# Substitutions in a minibinder against a Mesorhizobium DUF2478 protein

The target is a DUF2478 domain-containing protein from Mesorhizobium.

Target sequence: MNDPSSIAFLTTSEGQDWQGSLAEAAARWRKEGSAVVGMLSAAPDAQGSCRVGYLRDIVSGRKFSIQLDNPPEGTNCHLDTAGMDAACQFLLSQISTADVVILSKFGKTEITQHGLWAAFVMAAEAGKPIITTVSPRQRNIWLQFAPGACELMPDTHAIDIWWQTARSRLAA

Starting binder sequence: SYFQFSEEEYLNIIPDNTSLLRKYRLKNPGMSVEDFIKIAQEYILKFADQPDGKSEEQEEFFQ

The predicted pose of the binder on its target:
Amino acid sequence: MNDPSSIAFLTTSEGQDWQGSLAEAAARWRKEGSAVVGMLSAAPDAQGSCRVGYLRDIVSGRKFSIQLDNPPEGTNCHLDTAGMDAACQFLLSQISTADVVILSKFGKTEITQHGLWAAFVMAAEAGKPIITTVSPRQRNIWLQFAPGACELMPDTHAIDIWWQTARSRLAA
Amino acid sequence: SYFQFSEEEYLNIIPDNTSLLRKYRLKNPGMSVEDFIKIAQEYILKFADQPDGKSEEQEEFFQ
Repeated sequence: MNDPSSIAFLTTSEGQDWQGSLAEAAARWRKEGSAVVGMLSAAPDAQGSCRVGYLRDIVSGRKFSIQLDNPPEGTNCHLDTAGMDAACQFLLSQISTADVVILSKFGKTEITQHGLWAAFVMAAEAGKPIITTVSPRQRNIWLQFAPGACELMPDTHAIDIWWQTARSRLAA
Repeated sequence: SYFQFSEEEYLNIIPDNTSLLRKYRLKNPGMSVEDFIKIAQEYILKFADQPDGKSEEQEEFFQ
């Protein structure tokens, strides 16, 4: 396995989902001229009777609503599989010209080959560097999907170090 | 490359990380691969964020 790997991940923890850190990294790398594509989750928008999360496309800023897995009691909130599918399809068209693909999370929807799964597949087939996040509970199964993936140290500096290494291999 | 699996390879990944699914598969050796994958995916979507094997709801899923 190469060190560093072209696929990297951060393990989440209580109060640390890395989405803000990854958004800031994407902004820095784009300012430096890299073609950064991907989807990142954002804080829920608490409107009406339920909290609605979304995925935000890095390049366009376009939002795709997703629903909470366990909606608050007394609400009609359901998983918005159409929004997740639309986000993934919107991202797929961008991958072939990307320098790096940032995917918010590899979780239960990806384990069941839904959600952003197709973007993981396409980016890996195209040899694109990928960075994502994984919960501690799904870490072991994730490594069976991606056995060569590089776990980053739990700090924002590690994200930039990884990219600097991956970027130098693309320039070669 | 990563993320490219035959159905058999995928099927082996899923039960290795979920004790109740492994037990269910062993008790149903005649079940088709396609049917087991559908059941496994439904279970995962419902229970993957919870400790494995720790609730009656998880066990009742297979009733």

All structures and binding outcomes below come from computation, and none has been measured.

## Trial 1: Position 45

Changing leucine 45 to alanine in the binder's third helix is predicted to be harmful. The backbone still hydrogen-bonds to target Lys108, but the methyl group cannot reproduce leucine's packing against target Lys108, Thr109 and Thr112. Binder Ala48 also loses its backbone hydrogen bond to target Gln138. Leucine's reach probably helps seat this helix.

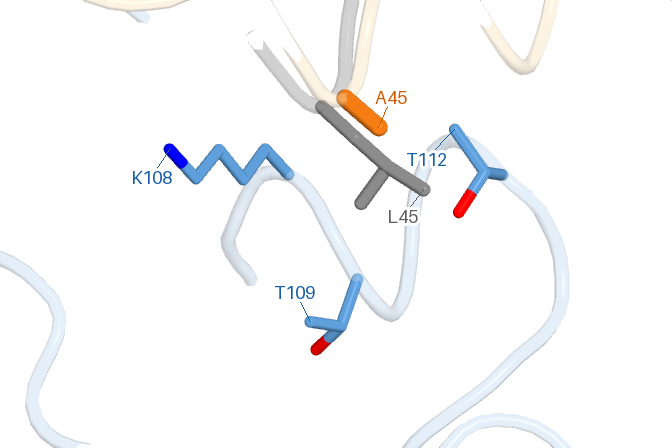
Leucine 45 to alanine beside target Lys108, Thr109 and Thr112, with the old side chain gray, the new one orange and target residues blue. These views use one predicted model apiece and draw its polar contacts as dashes; the text counts only contacts that most of the models share.

## Trial 2: Positions 10 and 51

Together, tyrosine 10 to leucine and proline 51 to alanine are expected to reduce affinity sharply. In the starting design, first-helix Tyr10 hydrogen-bonds to the backbone of target Ile111 and rests against Gln113 and Phe145, while loop residue Pro51 leans on target Arg137. The variant cannot be placed reliably, and either substitution could be responsible.

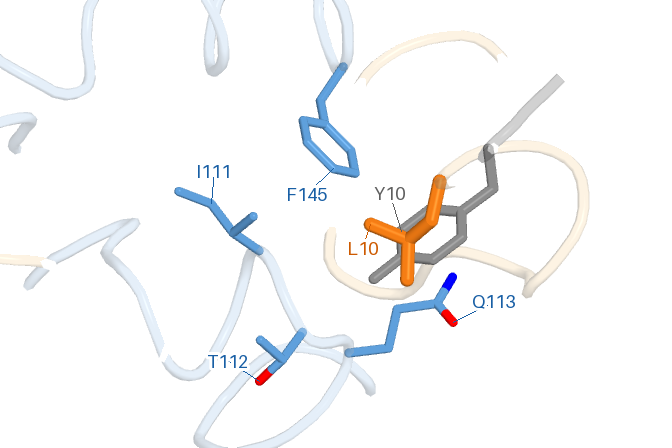
Tyrosine 10 to leucine, overlaid on the earlier design's pose, near target Ile111, Gln113 and Phe145.

## Trial 3: Position 10

On its own, tyrosine 10 to leucine is predicted to diminish binding greatly. Again no dependable pose emerges, so this substitution could account for the previous result without the change at Pro51. Leucine is hydrophobic, but it lacks both the ring that meets target Phe145 and a hydroxyl to reach the Ile111 backbone.

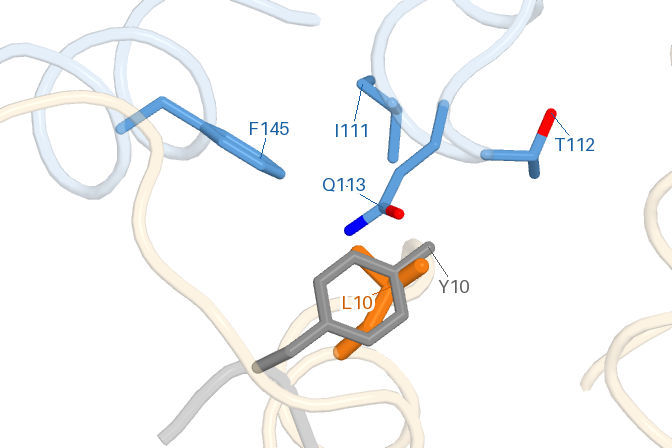
Tyrosine 10 to leucine with target Ile111, Thr112, Gln113 and Phe145.

## Trial 4: Positions 2, 5, 10 and 45

With tyrosine 2 to asparagine, phenylalanine 5 to lysine, tyrosine 10 to arginine and leucine 45 to isoleucine, predicted binding is severely reduced. In the current lead's N-terminal loop, Tyr2 lies against target Ile7, Ala146, Pro147 and Gly148, and Phe5 covers target Trp117 and Phe145. Polar or charged replacements probably suit these largely nonpolar surfaces poorly, though the uncertain pose leaves individual effects unresolved.

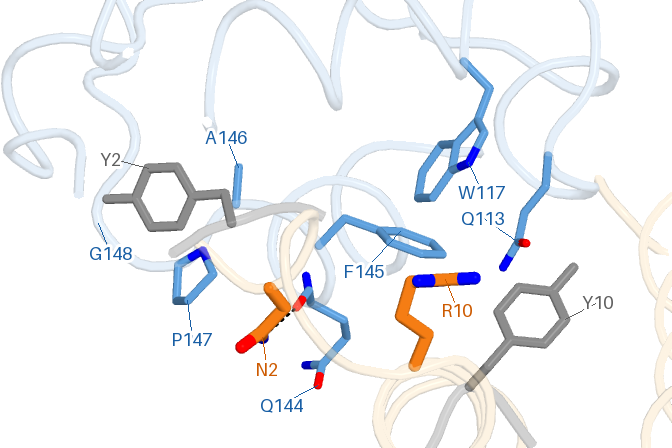
Tyrosine 2 to asparagine and tyrosine 10 to arginine, with target Gln113, Trp117, Phe145 and Pro147.

## Trial 5: Position 44

Isoleucine 44 to lysine is predicted to be very harmful. From the third helix, Ile44 nestles against target Ile111 and Thr112, whereas the lysine variant has no convincing placement. A likely cause is the cost of putting a charge into a hydrophobic contact, perhaps compounded by nearby target Lys108.

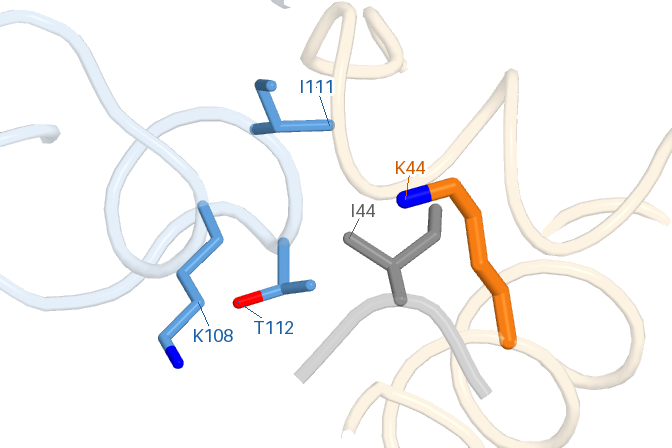
Isoleucine 44 to lysine, superimposed on the earlier design's pose, beside target Lys108, Ile111 and Thr112.

## Trial 6: Positions 2, 41, 48 and 50

Combining tyrosine 2 to phenylalanine, glutamine 41 to glutamate, alanine 48 to glycine and glutamine 50 to serine is expected to reduce affinity. Without the hydroxyl, Phe2 keeps target Ile7 and Ala146 but loses Pro147 and the hydrogen bond to the Gly148 backbone. Third-helix Glu41 touches target Thr112 without glutamine's hydrogen bond, while binder Gly48 and Ser50 preserve their predecessors' contacts. The losses apparently outweigh gains elsewhere, including a backbone hydrogen bond between binder Phe3 and target Phe145.

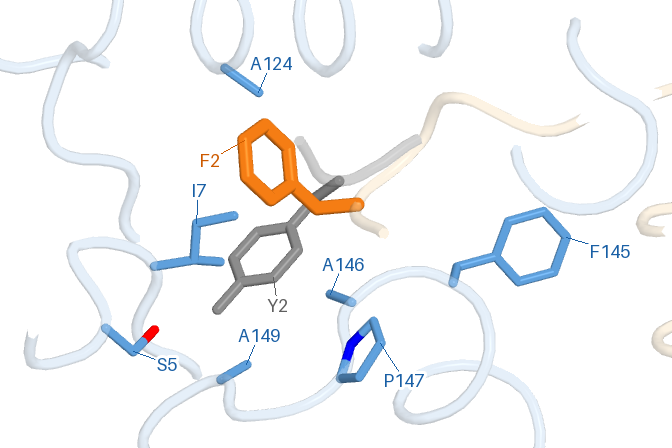
Tyrosine 2 to phenylalanine near target Ile7, Ala146 and Pro147.

## Trial 7: Position 48

Alanine 48 to valine is predicted to be harmless, with no clear benefit. This residue, in the loop after the third helix, gives up its backbone hydrogen bond to target Gln138 and instead presses against target Lys108. The two effects may cancel. The starting design remains the current lead.

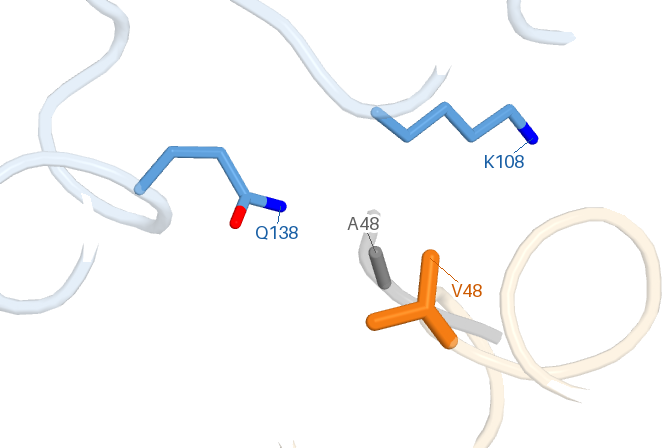
Alanine 48 to valine with target Lys108 and Gln138.

## Trial 8: Position 50

Shortening glutamine 50 to asparagine is predicted to diminish binding. The original loop residue only grazes target Arg137, and asparagine makes no lasting contact. Binder Asp49 also loses its salt bridge to target Lys108, and Ala48 its hydrogen bond to target Gln138, although Phe3 gains a backbone bond to target Phe145. The substitution may act indirectly, by reshaping the loop.

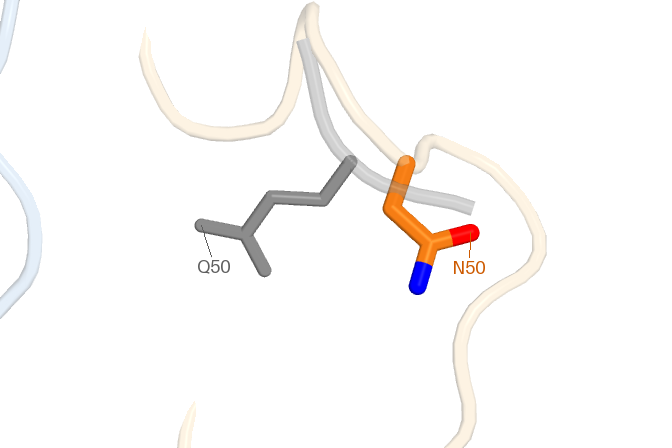
Glutamine 50 to asparagine, with the old binder overlaid on the new pose and no target residue near enough to draw.

## Trial 9: Position 16

Aspartate 16 to glycine is predicted to be helpful. In the first helix, Asp16 has no persistent target contact, and glycine only brushes target Ile141 and Gln144. Such faint contacts do not explain the gain, which might involve local backbone freedom. This variant becomes the current lead.

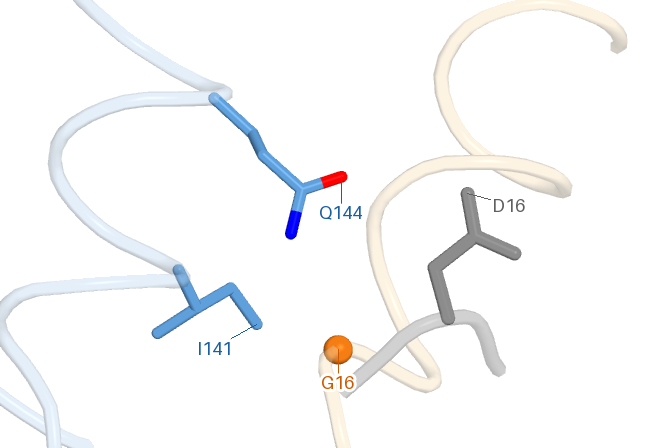
Aspartate 16 to glycine near target Ile141 and Gln144.

## Trial 10: Positions 14, 45, 48 and 51

The set of isoleucine 14 to valine, leucine 45 to threonine, alanine 48 to glutamine and proline 51 to glutamate is expected to reduce affinity substantially. Binder Ile14 only skims target Ile111 and Ile141, but the other positions engage target Lys108, Thr109, Thr112, Arg137 and Gln138. No trustworthy pose results. Shortening Leu45 is one plausible contributor, given the alanine trial.

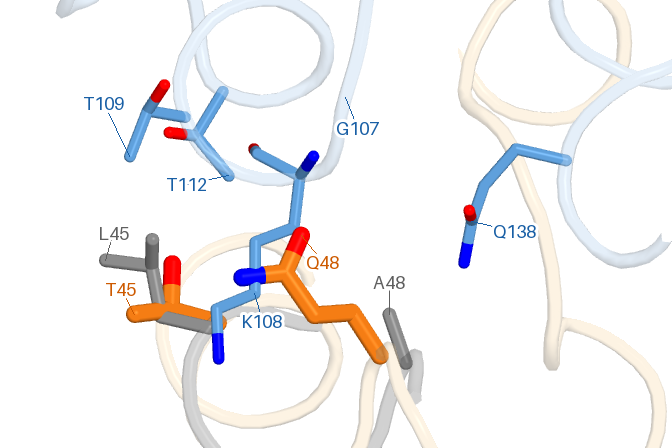
Leucine 45 to threonine and alanine 48 to glutamine, placed on the earlier design's pose, near target Lys108, Thr112 and Gln138.

## Trial 11: Positions 5, 10, 13 and 45

After phenylalanine 5 to tyrosine, tyrosine 10 to tryptophan, isoleucine 13 to leucine and leucine 45 to valine, predicted binding is greatly reduced. Binder Phe5, Tyr10 and Ile13 all converge on target Phe145 in the current lead, and the variant has no well-defined pose. Each substitution is chemically conservative, but reshaping this cluster while shortening Leu45 may spoil the fit.

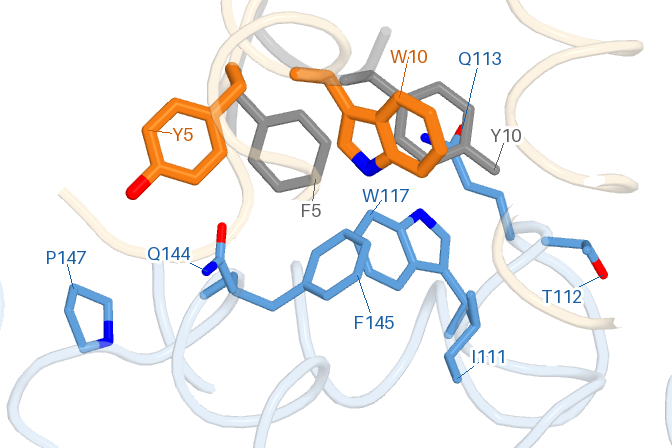
Tyrosine 10 to tryptophan and phenylalanine 5 to tyrosine, with target Ile111, Gln113, Trp117 and Phe145.

## Trial 12: Positions 4, 5, 15 and 17

Introducing glutamine 4 to tyrosine, phenylalanine 5 to leucine, proline 15 to valine and asparagine 17 to histidine is predicted to boost binding. In the first helix, Asn17 hardly reaches target Asn140, whereas His17 hydrogen-bonds to target Gln138 and lies against Ile141. Binder Ile13 also gains contact with target Ile141, and Ala48 with target Lys108.

These additions may outweigh the losses: Tyr4 gives up the hydrogen bond to target Glu125, and Leu5 keeps target Phe145 but not Trp117. Position 15 stays off the interface. No substitution can be credited alone, and all four enter the current lead.

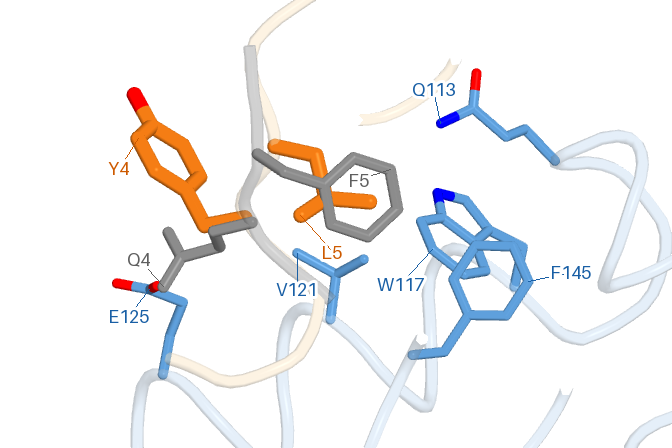
Phenylalanine 5 to leucine and glutamine 4 to tyrosine near target Trp117, Glu125 and Phe145.

## Trial 13: Positions 16 and 18

Pairing glycine 16 to aspartate with threonine 18 to phenylalanine is expected to enhance affinity. Neither old residue holds a steady contact. The restored Asp16 grazes target Gln144, and Phe18, just past the first helix, lightly meets target Ile111, Gln138 and Ile141. The ring may shelter the isoleucines, but the contacts explain little, especially as binder His17 loses its hydrogen bond to Gln138 and Ala48 its contact with Lys108. Both substitutions are carried forward.

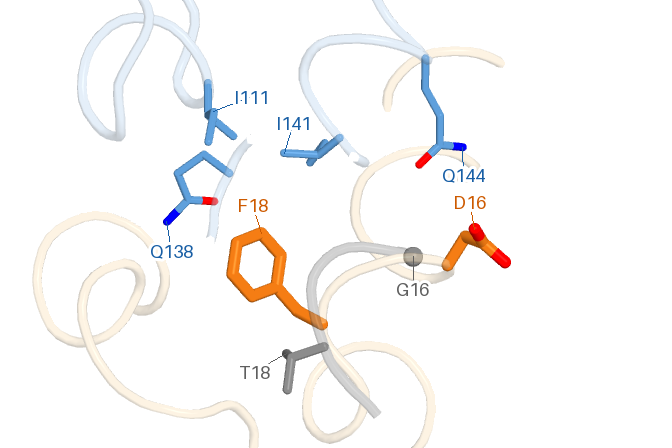
Threonine 18 to phenylalanine and glycine 16 to aspartate, with target Ile111, Gln138, Ile141 and Gln144.

## Trial 14: Positions 2, 10, 41 and 49

Making tyrosine 2 to lysine, tyrosine 10 to phenylalanine, glutamine 41 to glutamate and aspartate 49 to glutamine together is predicted to be highly harmful. Lys2 abandons tyrosine's site and merely skims target Phe145. Phe10 and Glu41 keep their packing but lose hydrogen bonds to target Ile111 and Thr112, respectively. Neutral Gln49 retains the backbone bond to target Arg137 but cannot form the Lys108 salt bridge, and binder Ala48 releases target Gln138. The damage is probably cumulative.

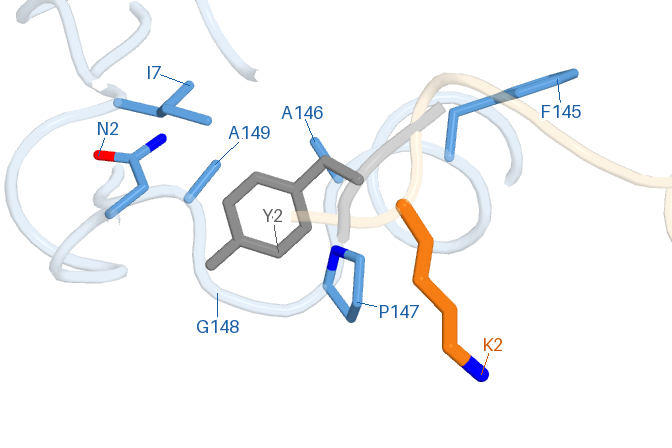
Tyrosine 2 to lysine near target Ile7, Phe145, Pro147 and Gly148.

## Trial 15: Position 44

For isoleucine 44 to leucine, predicted binding is reduced. Firm packing against target Ile111 and Thr112 gives way to glancing contact with these and Lys108. Binder His17 and Phe18 gain contacts with target Asn140 and Ile141, but Asp49 comes near the like charge of target Asp69. Since leucine is isoleucine's isomer, shape appears to matter here as well as hydrophobicity.

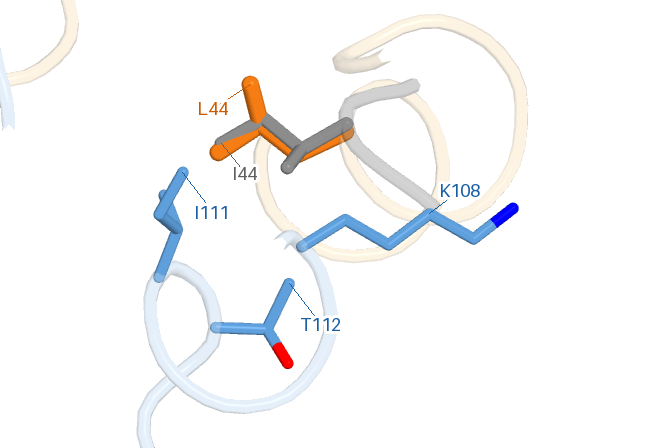
Isoleucine 44 to leucine beside target Lys108, Ile111 and Thr112.

## Trial 16: Positions 16 and 41

Aspartate 16 to lysine plus glutamine 41 to methionine is predicted to diminish binding. Lys16 brushes target Gln144 just as aspartate does, and Met41 lies against target Thr112 without glutamine's hydrogen bond. That bond is the only evident loss, but its effect cannot be separated from the charge reversal at position 16.

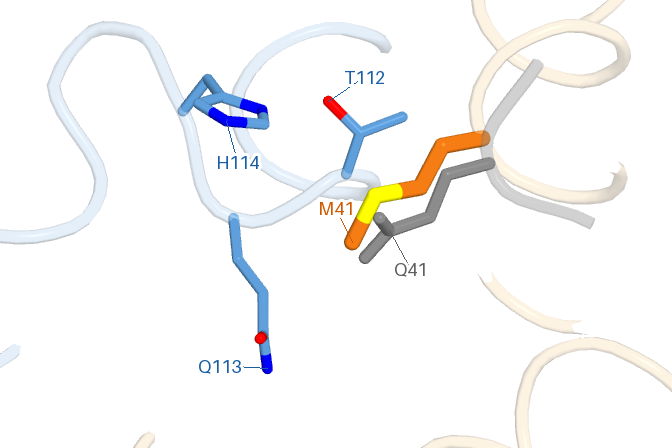
Glutamine 41 to methionine with target Thr112, Gln113 and His114.

## Trial 17: Positions 2, 4, 5 and 48

Jointly, tyrosine 2 to leucine, tyrosine 4 to phenylalanine, leucine 5 to lysine and alanine 48 to valine are expected to reduce affinity. Leu2 keeps target Ile7 and Pro147 but loses the Gly148 hydrogen bond, and Lys5 has only a loose hold on target Phe145. Binder Leu45 and Asp49 lose their hydrogen bond and salt bridge to target Lys108. Closer packing by Phe4 against target Glu125, and by Val48 against target Lys108 and Gln138, seems insufficient to compensate.

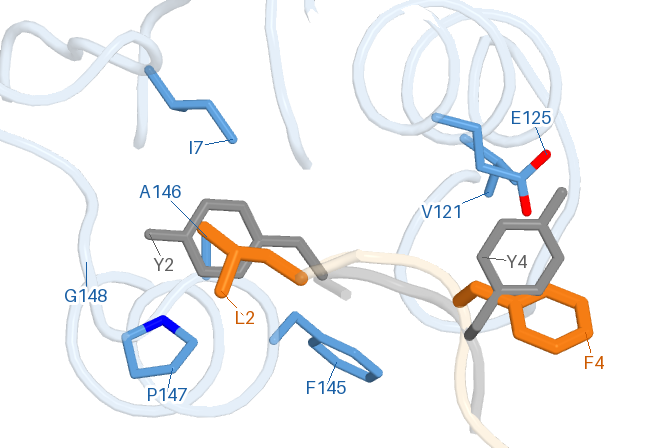
Tyrosine 2 to leucine and tyrosine 4 to phenylalanine near target Ile7, Glu125, Pro147 and Gly148.

## Trial 18: Position 4

Tyrosine 4 to methionine leaves predicted binding essentially unchanged. Tyrosine lightly contacts target Val121 and Glu125, while methionine settles against Glu125. This loop position appears peripheral, with no need for a ring. The current lead keeps Tyr4.

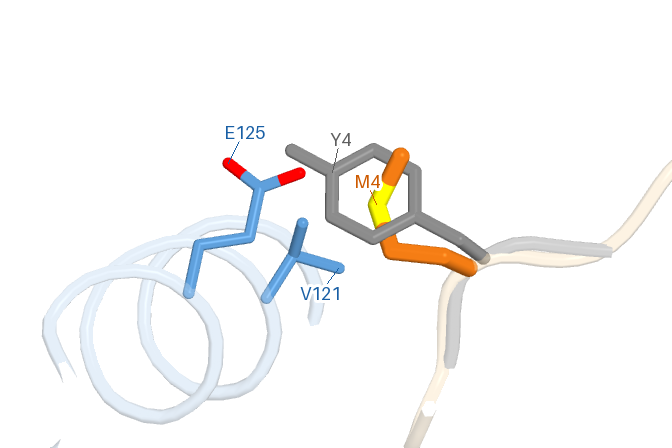
Tyrosine 4 to methionine with target Val121 and Glu125.

## Trial 19: Positions 13 and 41

Isoleucine 13 to tyrosine with glutamine 41 to serine is predicted to be harmless, though no improvement. Tyr13 retains target Gln144 but loses Ile141 and Phe145, and Ser41 touches target Thr112 without a hydrogen bond. In possible compensation, binder His17 regains its bond to target Gln138 and Ile44 reaches target Lys108. The Gln41 hydrogen bond therefore seems dispensable in this setting. Neither substitution is kept.

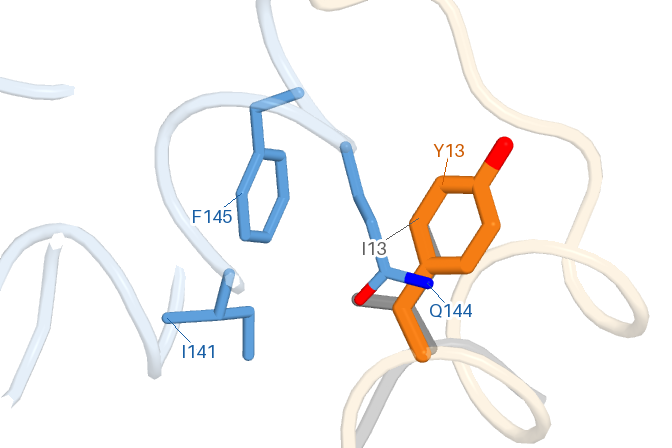
Isoleucine 13 to tyrosine beside target Ile141, Gln144 and Phe145.

## The final design

The best design overall comes from trial 13, with a confidently modelled interface and predicted binding far better than at the start. It carries glutamine 4 to tyrosine, phenylalanine 5 to leucine, proline 15 to valine, asparagine 17 to histidine and threonine 18 to phenylalanine. Position 16 is back to aspartate.

Final binder sequence: SYFYLSEEEYLNIIVDHFSLLRKYRLKNPGMSVEDFIKIAQEYILKFADQPDGKSEEQEEFFQ

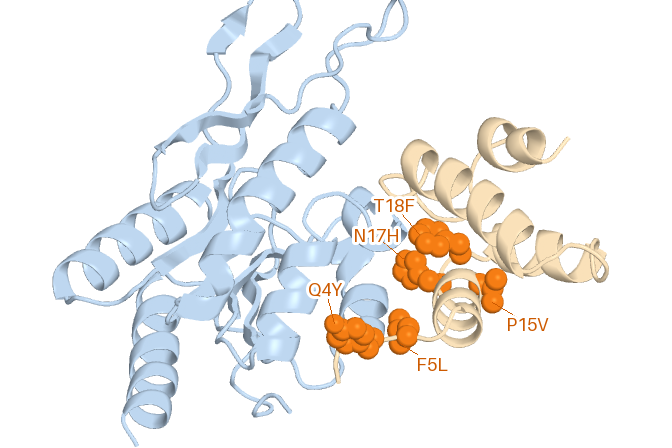
The whole final complex, with the target pale blue, the binder pale orange and side chains that differ from the start as orange spheres.

## What this target wants from a binder

The predictions favor a hydrophobic grip around target Phe145. Binder Phe3 sits among target Phe106, Trp117, Phe120, Trp142 and Phe145, although no substitution tests it. Tyrosines at binder positions 2 and 10 combine ring packing with hydrogen bonds to the target backbone at Gly148 and Ile111. Every variant replacing either fares worse, though only leucine at position 10 is tested alone. Position 5 accommodates phenylalanine or leucine, while lysine appears only in poorer designs.

Against target Lys108 through Thr112, the predictions favor isoleucine at binder position 44 and full-length leucine at 45. In the following loop, they support keeping Asp49 paired with target Lys108, and Gln50 over asparagine. Positions 4 and 48 allow some variation, as do 13 and 41 when changed together. Histidine at 17 and phenylalanine at 18, near target Ile141, accompany predicted gains, but their separate contributions are unknown.

The changes to avoid are removing either anchoring tyrosine, shortening Leu45, putting a charge or a differently branched side chain at position 44, and disturbing the loop that holds the salt bridge to target Lys108.